# Mutating a minibinder against a Rodentolepis nana PWI domain-containing protein

The target is a PWI domain-containing protein from Rodentolepis nana.

Target sequence: MLTGSIITLTPKARQELEKWCVNKLSAFQTGNVDIPTLISVLCDMEEDQDVLECIESSFGKSQRVSNFSKAFVEKRANLMGATA

Starting binder: MSEEERERKIERITERVMDYFREEMRNFPGMRDVFRWLARRIARRILDEDPEISVETAVRIAREVMRRFLRRLQ

Predicted structure:
């Protein structure tokens, strides 16, 4: 089910998205969260609501989390359009 | 099935998946809450597709889905 829902990005586009995520999440107080693993999970989420809920499960609900979720979805969409 | 019964099934499936992968999840420190959220999401989708599924069958499916996901993280 989840494997069938995986967003297909080129390797270059996925690398760019992951690098972008590292940069954006550097401003968060991440505690002991495994950031590379979290980013991999986020990149595998196909639906916008799943991205939001995944981030919330790590950092709680906040405007910062909501803003990141929206930015992530926009960034991914731009990278998918550039690589289509 | 009642909403209460559905929620109890989701919780049972979730906890059994989390218990099954407890040792493997130690390889991903700080990710327990995310993986619990994911296990719950998997359970919810299974029940959406087959509301009459037994807990035992749902757990077997959910374990396989989670296993594939964890393998991709390596």
């Amino acid at each position: 089910m989840l494997t069938g829902s995986i967003i297909t990005l080129t390797p270059k586009a996925r690398q760019e998205l992951e690098k972008w995520c590292v940069n954006k999440l550097s401003a968060f107080q991440t505690g002991n969260v495994d950031i590379p693993t979290l980013i991999s999970v986020l990149c595998d989420m196909e639906e916008d609501q799943d991205v939001l809920e995944c981030i919330e499960s790590s950092f709680g609900k906040s405007q910062r989390v909501s803003n990141f979720s929206k930015a992530f979805v926009e960034k991914r969409a731009n990278l998918m359009g550039a690589t289509a | 099935m009642s909403e209460e019964e559905r929620e109890r099934k989701i919780e049972r499936i979730t906890e059994r998946v989390m218990d099954y992968f407890r040792e493997e999840m130690r390889n991903f420190p700080g990710m327990r809450d995310v993986f619990r959220w994911l296990a719950r999401r998997i359970a919810r989708r299974i029940l959406d597709e087959d509301p009459e599924i037994s807990v035992e069958t749902a757990v077997r499916i959910a374990r396989e889905v989670m296993r594939r996901f964890l393998r991709r993280l390596q």

All structures and binding effects here come from computation, not measurement.

## M31S and R45I

If you try M31S and R45I in the binder, what outcome do you anticipate?

Prediction: A steep decline in binding. In the starting design, M31 rests against target D34, T37 and L38, and R45 forms a salt bridge with target D50. The mutant has no reliable modelled pose, so neither mutation can be singled out.

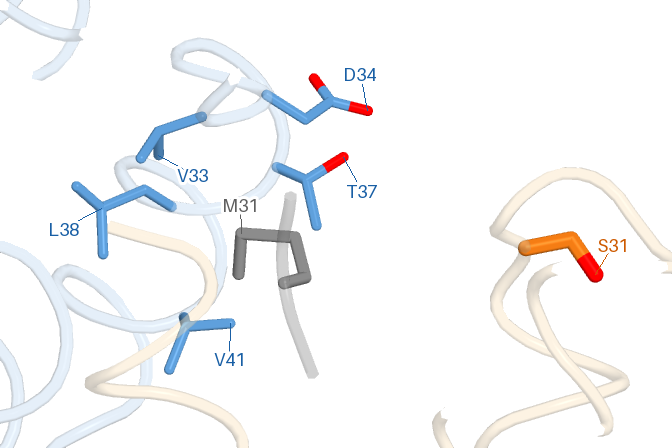
M31S near target D34, T37 and L38, with the mutant laid onto the earlier pose, the old side chain gray, the new orange and the target blue. Dashes in these pictures mark polar contacts in a single prediction; only those that persist from model to model count as bonds in the text.

## F28L

Does F28L reduce how well the binder holds the target?

Prediction: No, the hold is about the same. This loop residue trades contact with target T37 for D34, and binder R45 gains a salt bridge with target E46. The ring seems dispensable, and the starting design remains the current lead.

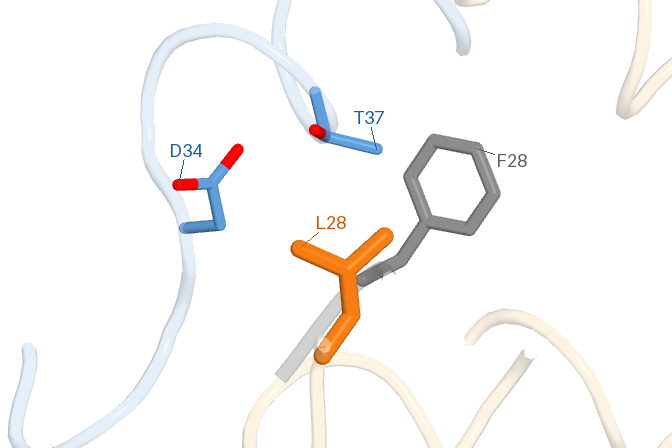
F28L with target D34 and T37.

## M31L

What does M31L do to affinity?

Prediction: It leaves it essentially unchanged. Leucine, similarly sized and hydrophobic, meets the same target residues from helix 2: D34, T37 and L38. The current lead keeps M31.

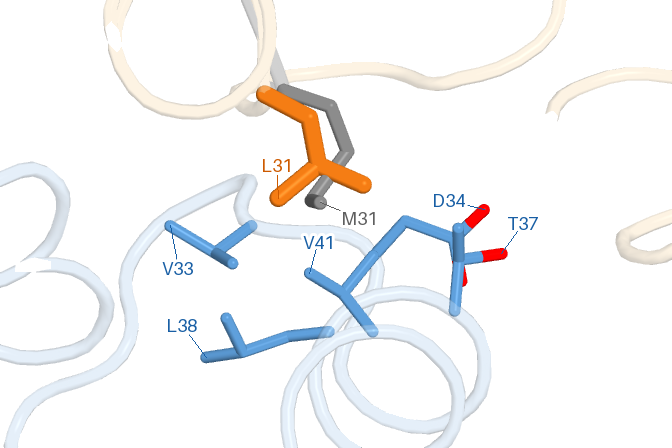
M31L with target D34, T37 and L38.

## W37H and F69L

What would you expect from W37H with F69L?

Prediction: Much weaker binding. W37, in helix 2, spans target M45, D50, E53, C54 and S57 and hydrogen-bonds to E53, whereas histidine only leans on E53. In helix 3, leucine keeps F69's contact with target D44 but loses V41. Shrinking both aromatics probably leaves too much surface uncovered.

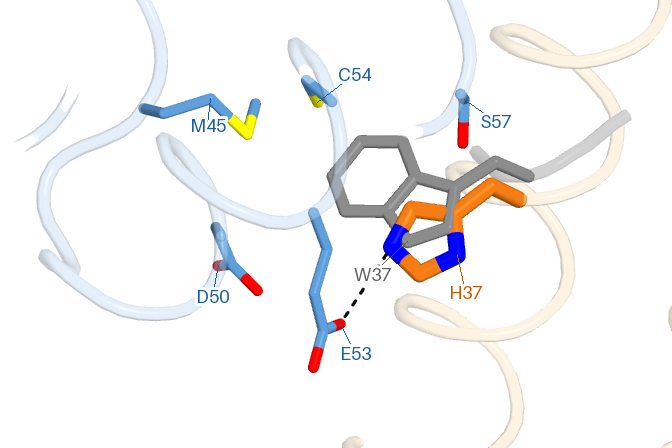
W37H with target M45, D50, E53, C54 and S57.

## D33E and I42F

Do D33E and I42F loosen the binder's grip?

Prediction: No, it hardly changes. Before and after, these helix 2 positions only graze target S57 and L2, respectively, which may explain the tolerance. Neither mutation is kept.

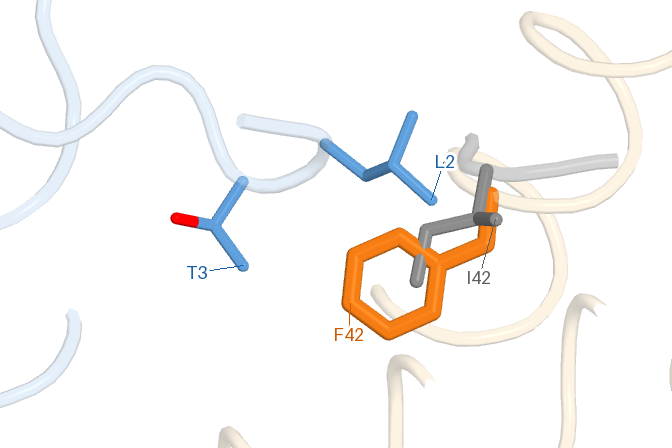
I42F with target L2 and T3.

## D33P and R72H

How do D33P and R72H affect affinity?

Prediction: They raise it, and this mutant becomes the current lead. In helix 3, R72 forms a salt bridge with target D44 but sits near the positive target R14. Histidine hydrogen-bonds to D44 without that like-charge pairing. Proline still only brushes target S57, though it might steady the early part of helix 2. Either mutation could be responsible.

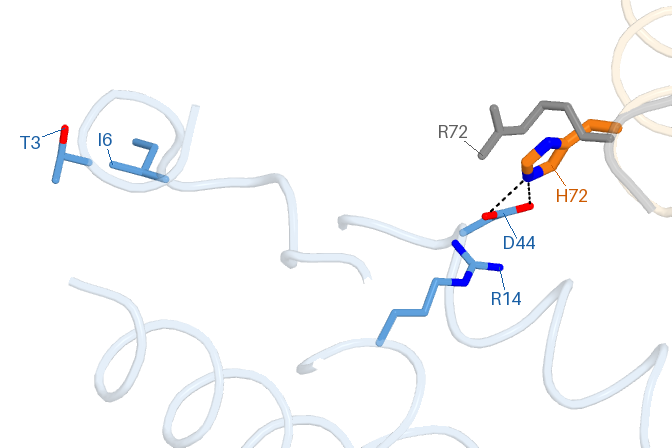
R72H with target R14 and D44.

## G30L, P33Q and F69W

If you try G30L, P33Q and F69W, what do you anticipate?

Prediction: A large decline in binding. L30 presses on target N32 and V33, Q33 stays marginal, and W69 extends from target V41 to D44 and M45. However, binder P29 loses its backbone hydrogen bond with target D34, and binder V34 leaves target S58. Replacing glycine and proline may disturb the loop, but the three effects cannot be separated.

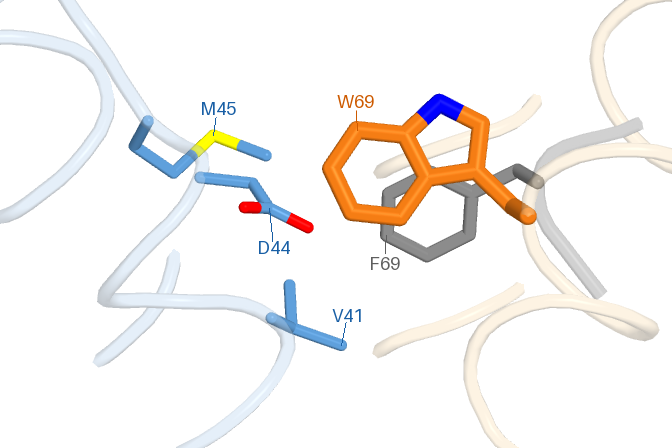
F69W with target V41, D44 and M45.

## M31A and R41K

Do M31A and R41K reduce the hold on the target?

Prediction: Yes, the hold is reduced. In helix 2, K41 preserves arginine's salt bridge with target D50, but A31 no longer reaches target L38. The loop's backbone bond to target D34 passes from P29 to G30. Lost hydrophobic bulk is a plausible, unproven cause.

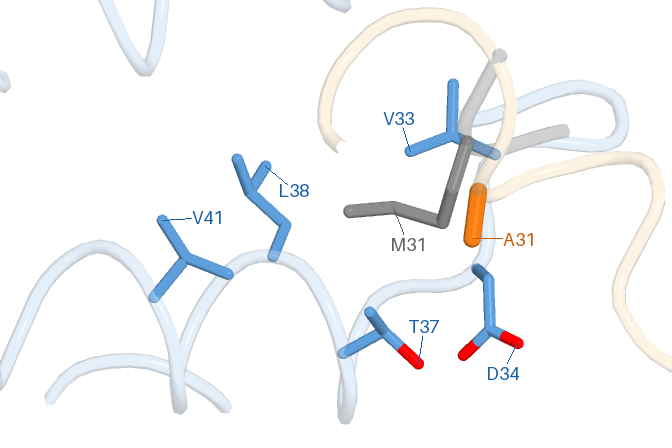
M31A with target D34, T37 and L38.

## R41W

What does R41W do to affinity?

Prediction: It lowers it. Tryptophan lies against target M45 and D50 and hydrogen-bonds to D50, but cannot form arginine's salt bridge. Binder H72 also loses its bond to target D44. The added packing apparently cannot replace the charge.

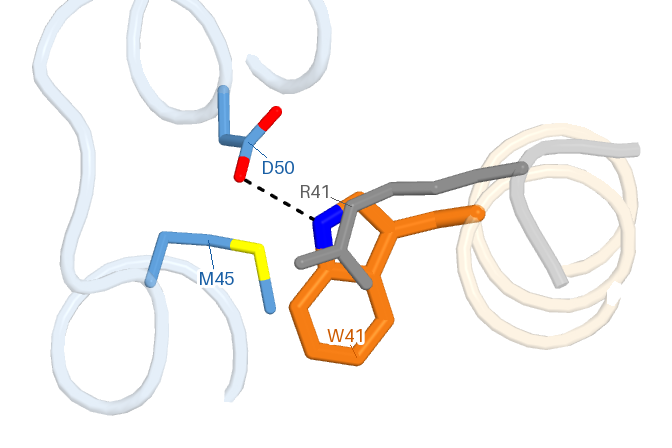
R41W with target M45 and D50.

## V34A and L73I

What outcome would you expect from V34A with L73I?

Prediction: A sharp decline in binding. V34, in helix 2, sits against target S58, which alanine scarcely reaches. In helix 3, L73 covers target T37, S40 and V41, while isoleucine retains only S40. The W37 hydrogen bond to target E53 also disappears. Poorer fit at either site could contribute.

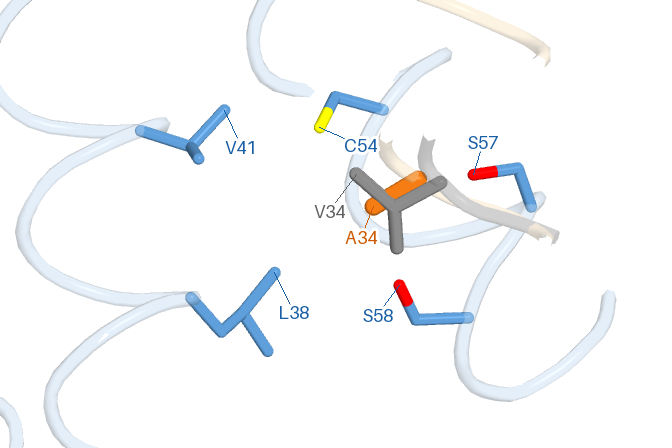
V34A with target L38, C54, S57 and S58.

## W37M

Does W37M weaken the binder's hold?

Prediction: Yes, greatly. Methionine keeps target E53 and C54 but gives up M45, D50, S57 and the hydrogen bond to E53. As with histidine, the smaller side chain seems unable to replace tryptophan's broad ring.

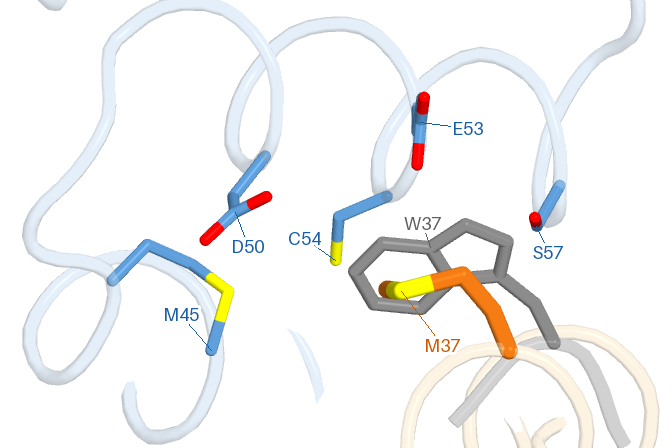
W37M with target M45, D50, E53, C54 and S57.

## R41H

How does R41H affect affinity?

Prediction: It lowers it sharply. Histidine, shorter and mostly neutral, hardly reaches target D50, and the salt bridge is gone. Together with R41W, this suggests that the position needs both reach and positive charge.

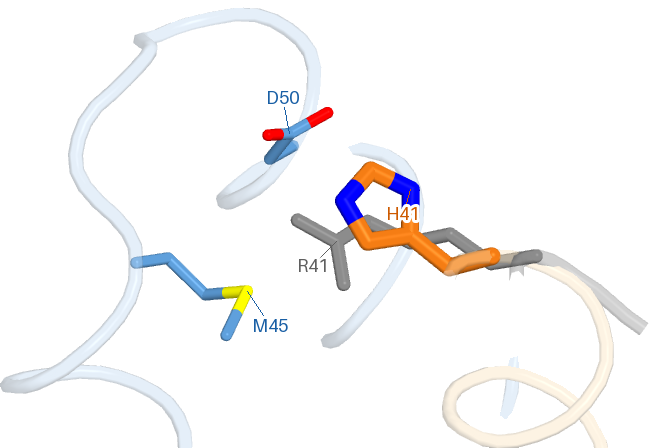
R41H with target M45 and D50.

## G30R

If you try G30R, what do you anticipate?

Prediction: A severe decline in binding. G30 lies in the loop, just skimming target N32 and V33. With arginine, no dependable pose emerges, so there are no new contacts to interpret. The loop may need glycine's small size or backbone freedom, which would also fit the G30L mutant.

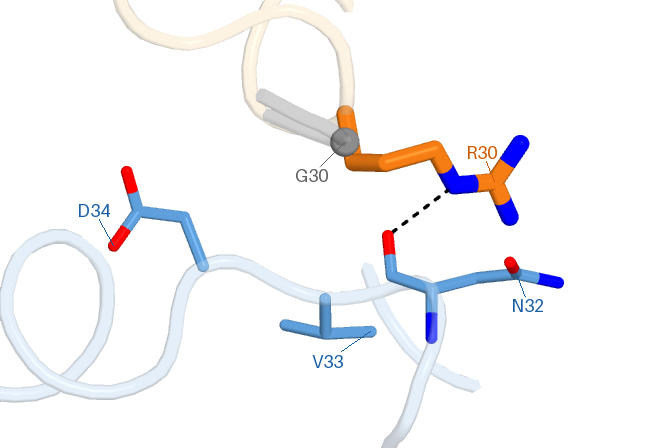
G30R with target N32, V33 and D34.

## L73Y

Does L73Y reduce how well the binder holds on?

Prediction: No, the hold becomes firmer, and this mutant is now the current lead. Tyrosine keeps leucine's contacts with target T37, S40 and V41, then extends to D44 and hydrogen-bonds to it. A ring with a polar tip likely suits this hydrophobic patch bordered by an acid.

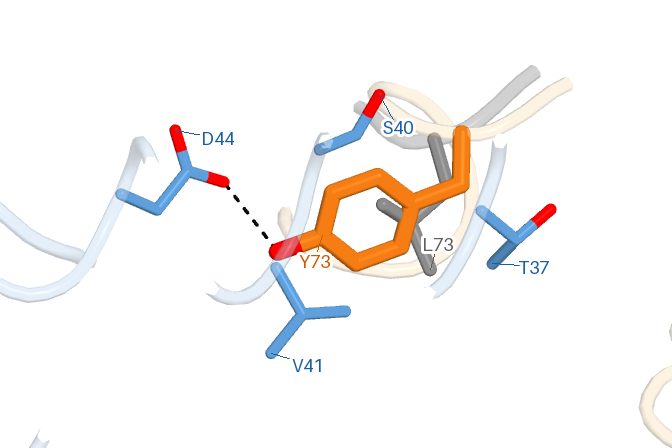
L73Y with target T37, S40, V41 and D44.

## R41K, F69W and H72R

What do R41K, F69W and H72R do to affinity?

Prediction: They raise it, and all three enter the current lead. K41 keeps the salt bridge with target D50, though not the contact with M45. W69 adds M45 to phenylalanine's contact with target D44. R72 turns the hydrogen bond to D44 back into a salt bridge, despite target R14 nearby. Binder F35 also meets target V41.

No single mutation earns the credit. R41K and F69W each appeared earlier in mutants predicted to bind less well, so context seems to matter.

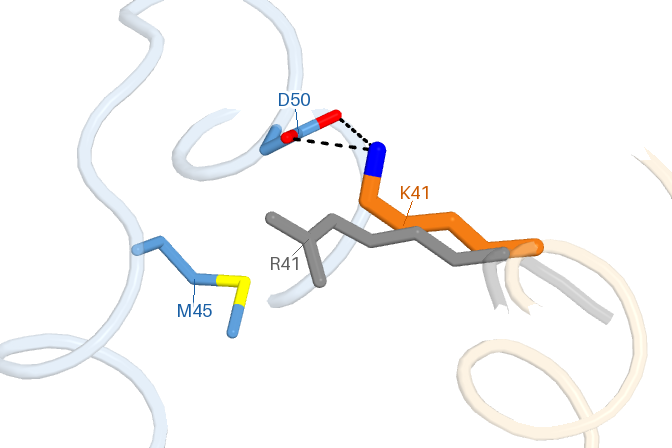
R41K with target M45 and D50.

## W69Y and Y73H

What would you expect from W69Y with Y73H?

Prediction: A decline in binding. The pose shifts, and Y69 gives up target M45 while gaining S40, V41 and a hydrogen bond to D44. H73 keeps none of tyrosine's contacts steadily, and binder R72 loses its salt bridge with D44. The gains at 69 apparently do not cover these losses.

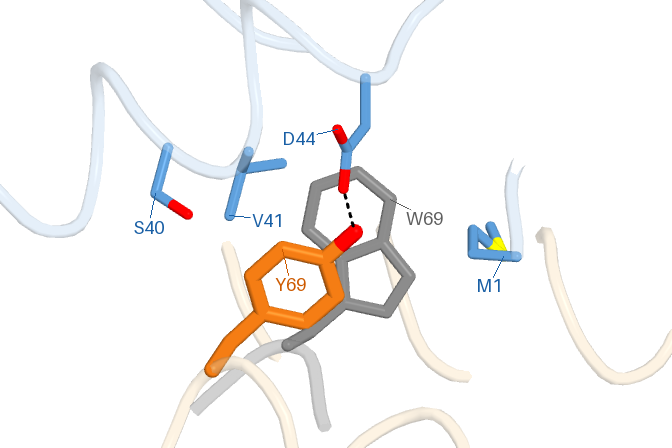
W69Y with target S40, V41 and D44, with the old binder laid onto the new pose.

## Y73A

Does Y73A loosen the binder's grip?

Prediction: Yes, by a wide margin. Alanine retains only target T37, losing S40, V41 and the hydrogen bond to D44. Binder F35 also parts from V41. The results at 73 suggest that covering this whole patch matters.

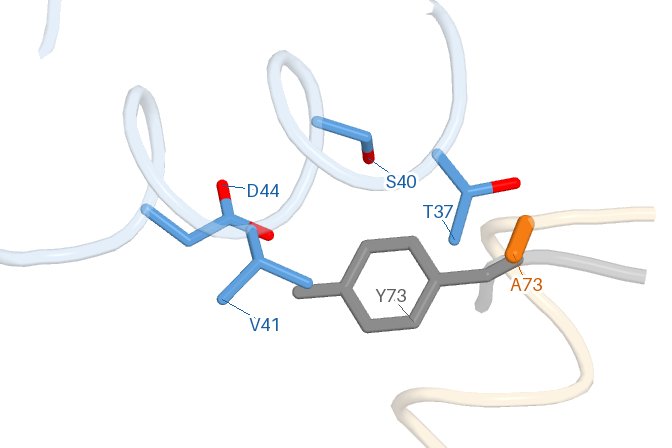
Y73A with target T37, S40, V41 and D44.

## R72Y

How does R72Y affect affinity?

Prediction: It lowers it. Tyrosine removes the like charge beside target R14, but makes little contact with D44. Arginine and histidine both bond to D44, so losing that link is the likely cost.

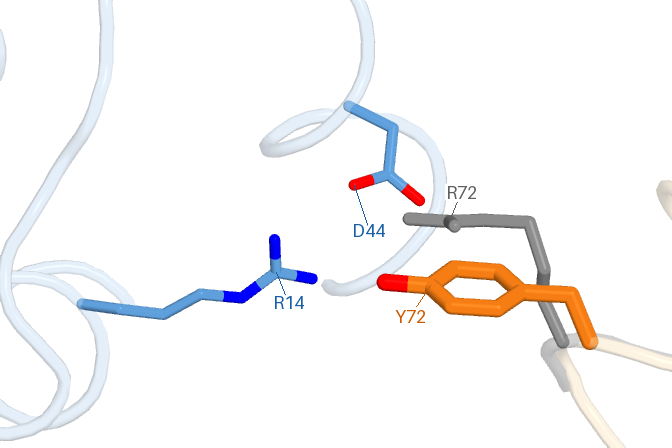
R72Y with target R14 and D44.

## N27Y

If you try N27Y, what do you anticipate?

Prediction: Essentially no change in binding. Both side chains at this helix 1 position are only marginally in touch with target D34, so the ring has little to add. The current lead keeps N27.

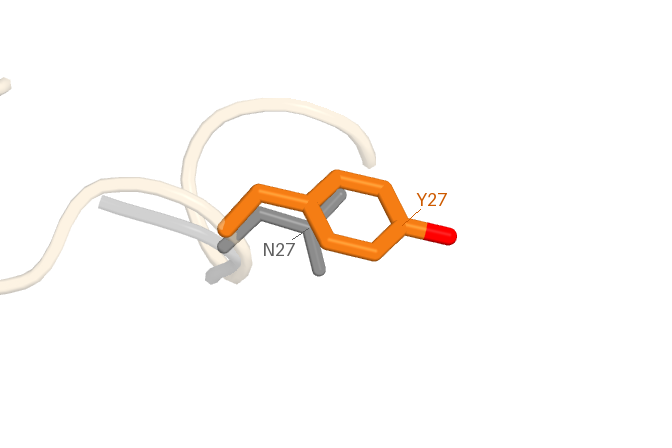
N27Y, with no target residue close enough to be drawn.

## What this target wants from a binder

The best design carries D33P, R41K, F69W and L73Y, with R72 restored. It is predicted to bind far better than the start, with a confidently modelled interface.

Final binder: MSEEERERKIERITERVMDYFREEMRNFPGMRPVFRWLARKIARRILDEDPEISVETAVRIAREVMRRWLRRYQ

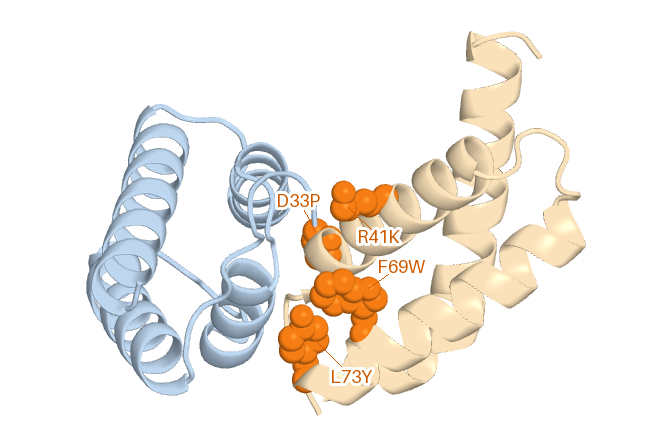
The final complex, with the target pale blue, the binder pale orange and side chains that differ from the start as orange spheres.

On helix 2, the predictions favor tryptophan at 37, spread over target M45, D50, E53, C54 and S57, and lysine or arginine at 41, paired with target D50. Methionine or leucine at 31 covers target T37 and L38, while V34 and F35 meet target S58 and V41.

On helix 3, they favor tyrosine at 73, covering target T37, S40 and V41 and bonding to D44. Position 72 should also bond to D44, through arginine or histidine, and a large aromatic at 69 fits beside target D44 and M45.

The predictions argue against shrinking 37 or 73, removing the charge at 41, or putting bulk at G30, next to P29's backbone bond with target D34. Small residues at 31 and 34 also look unfavorable, though they were tried only alongside other mutations. The substitutions tried at 27, 28 and 42 make little predicted difference.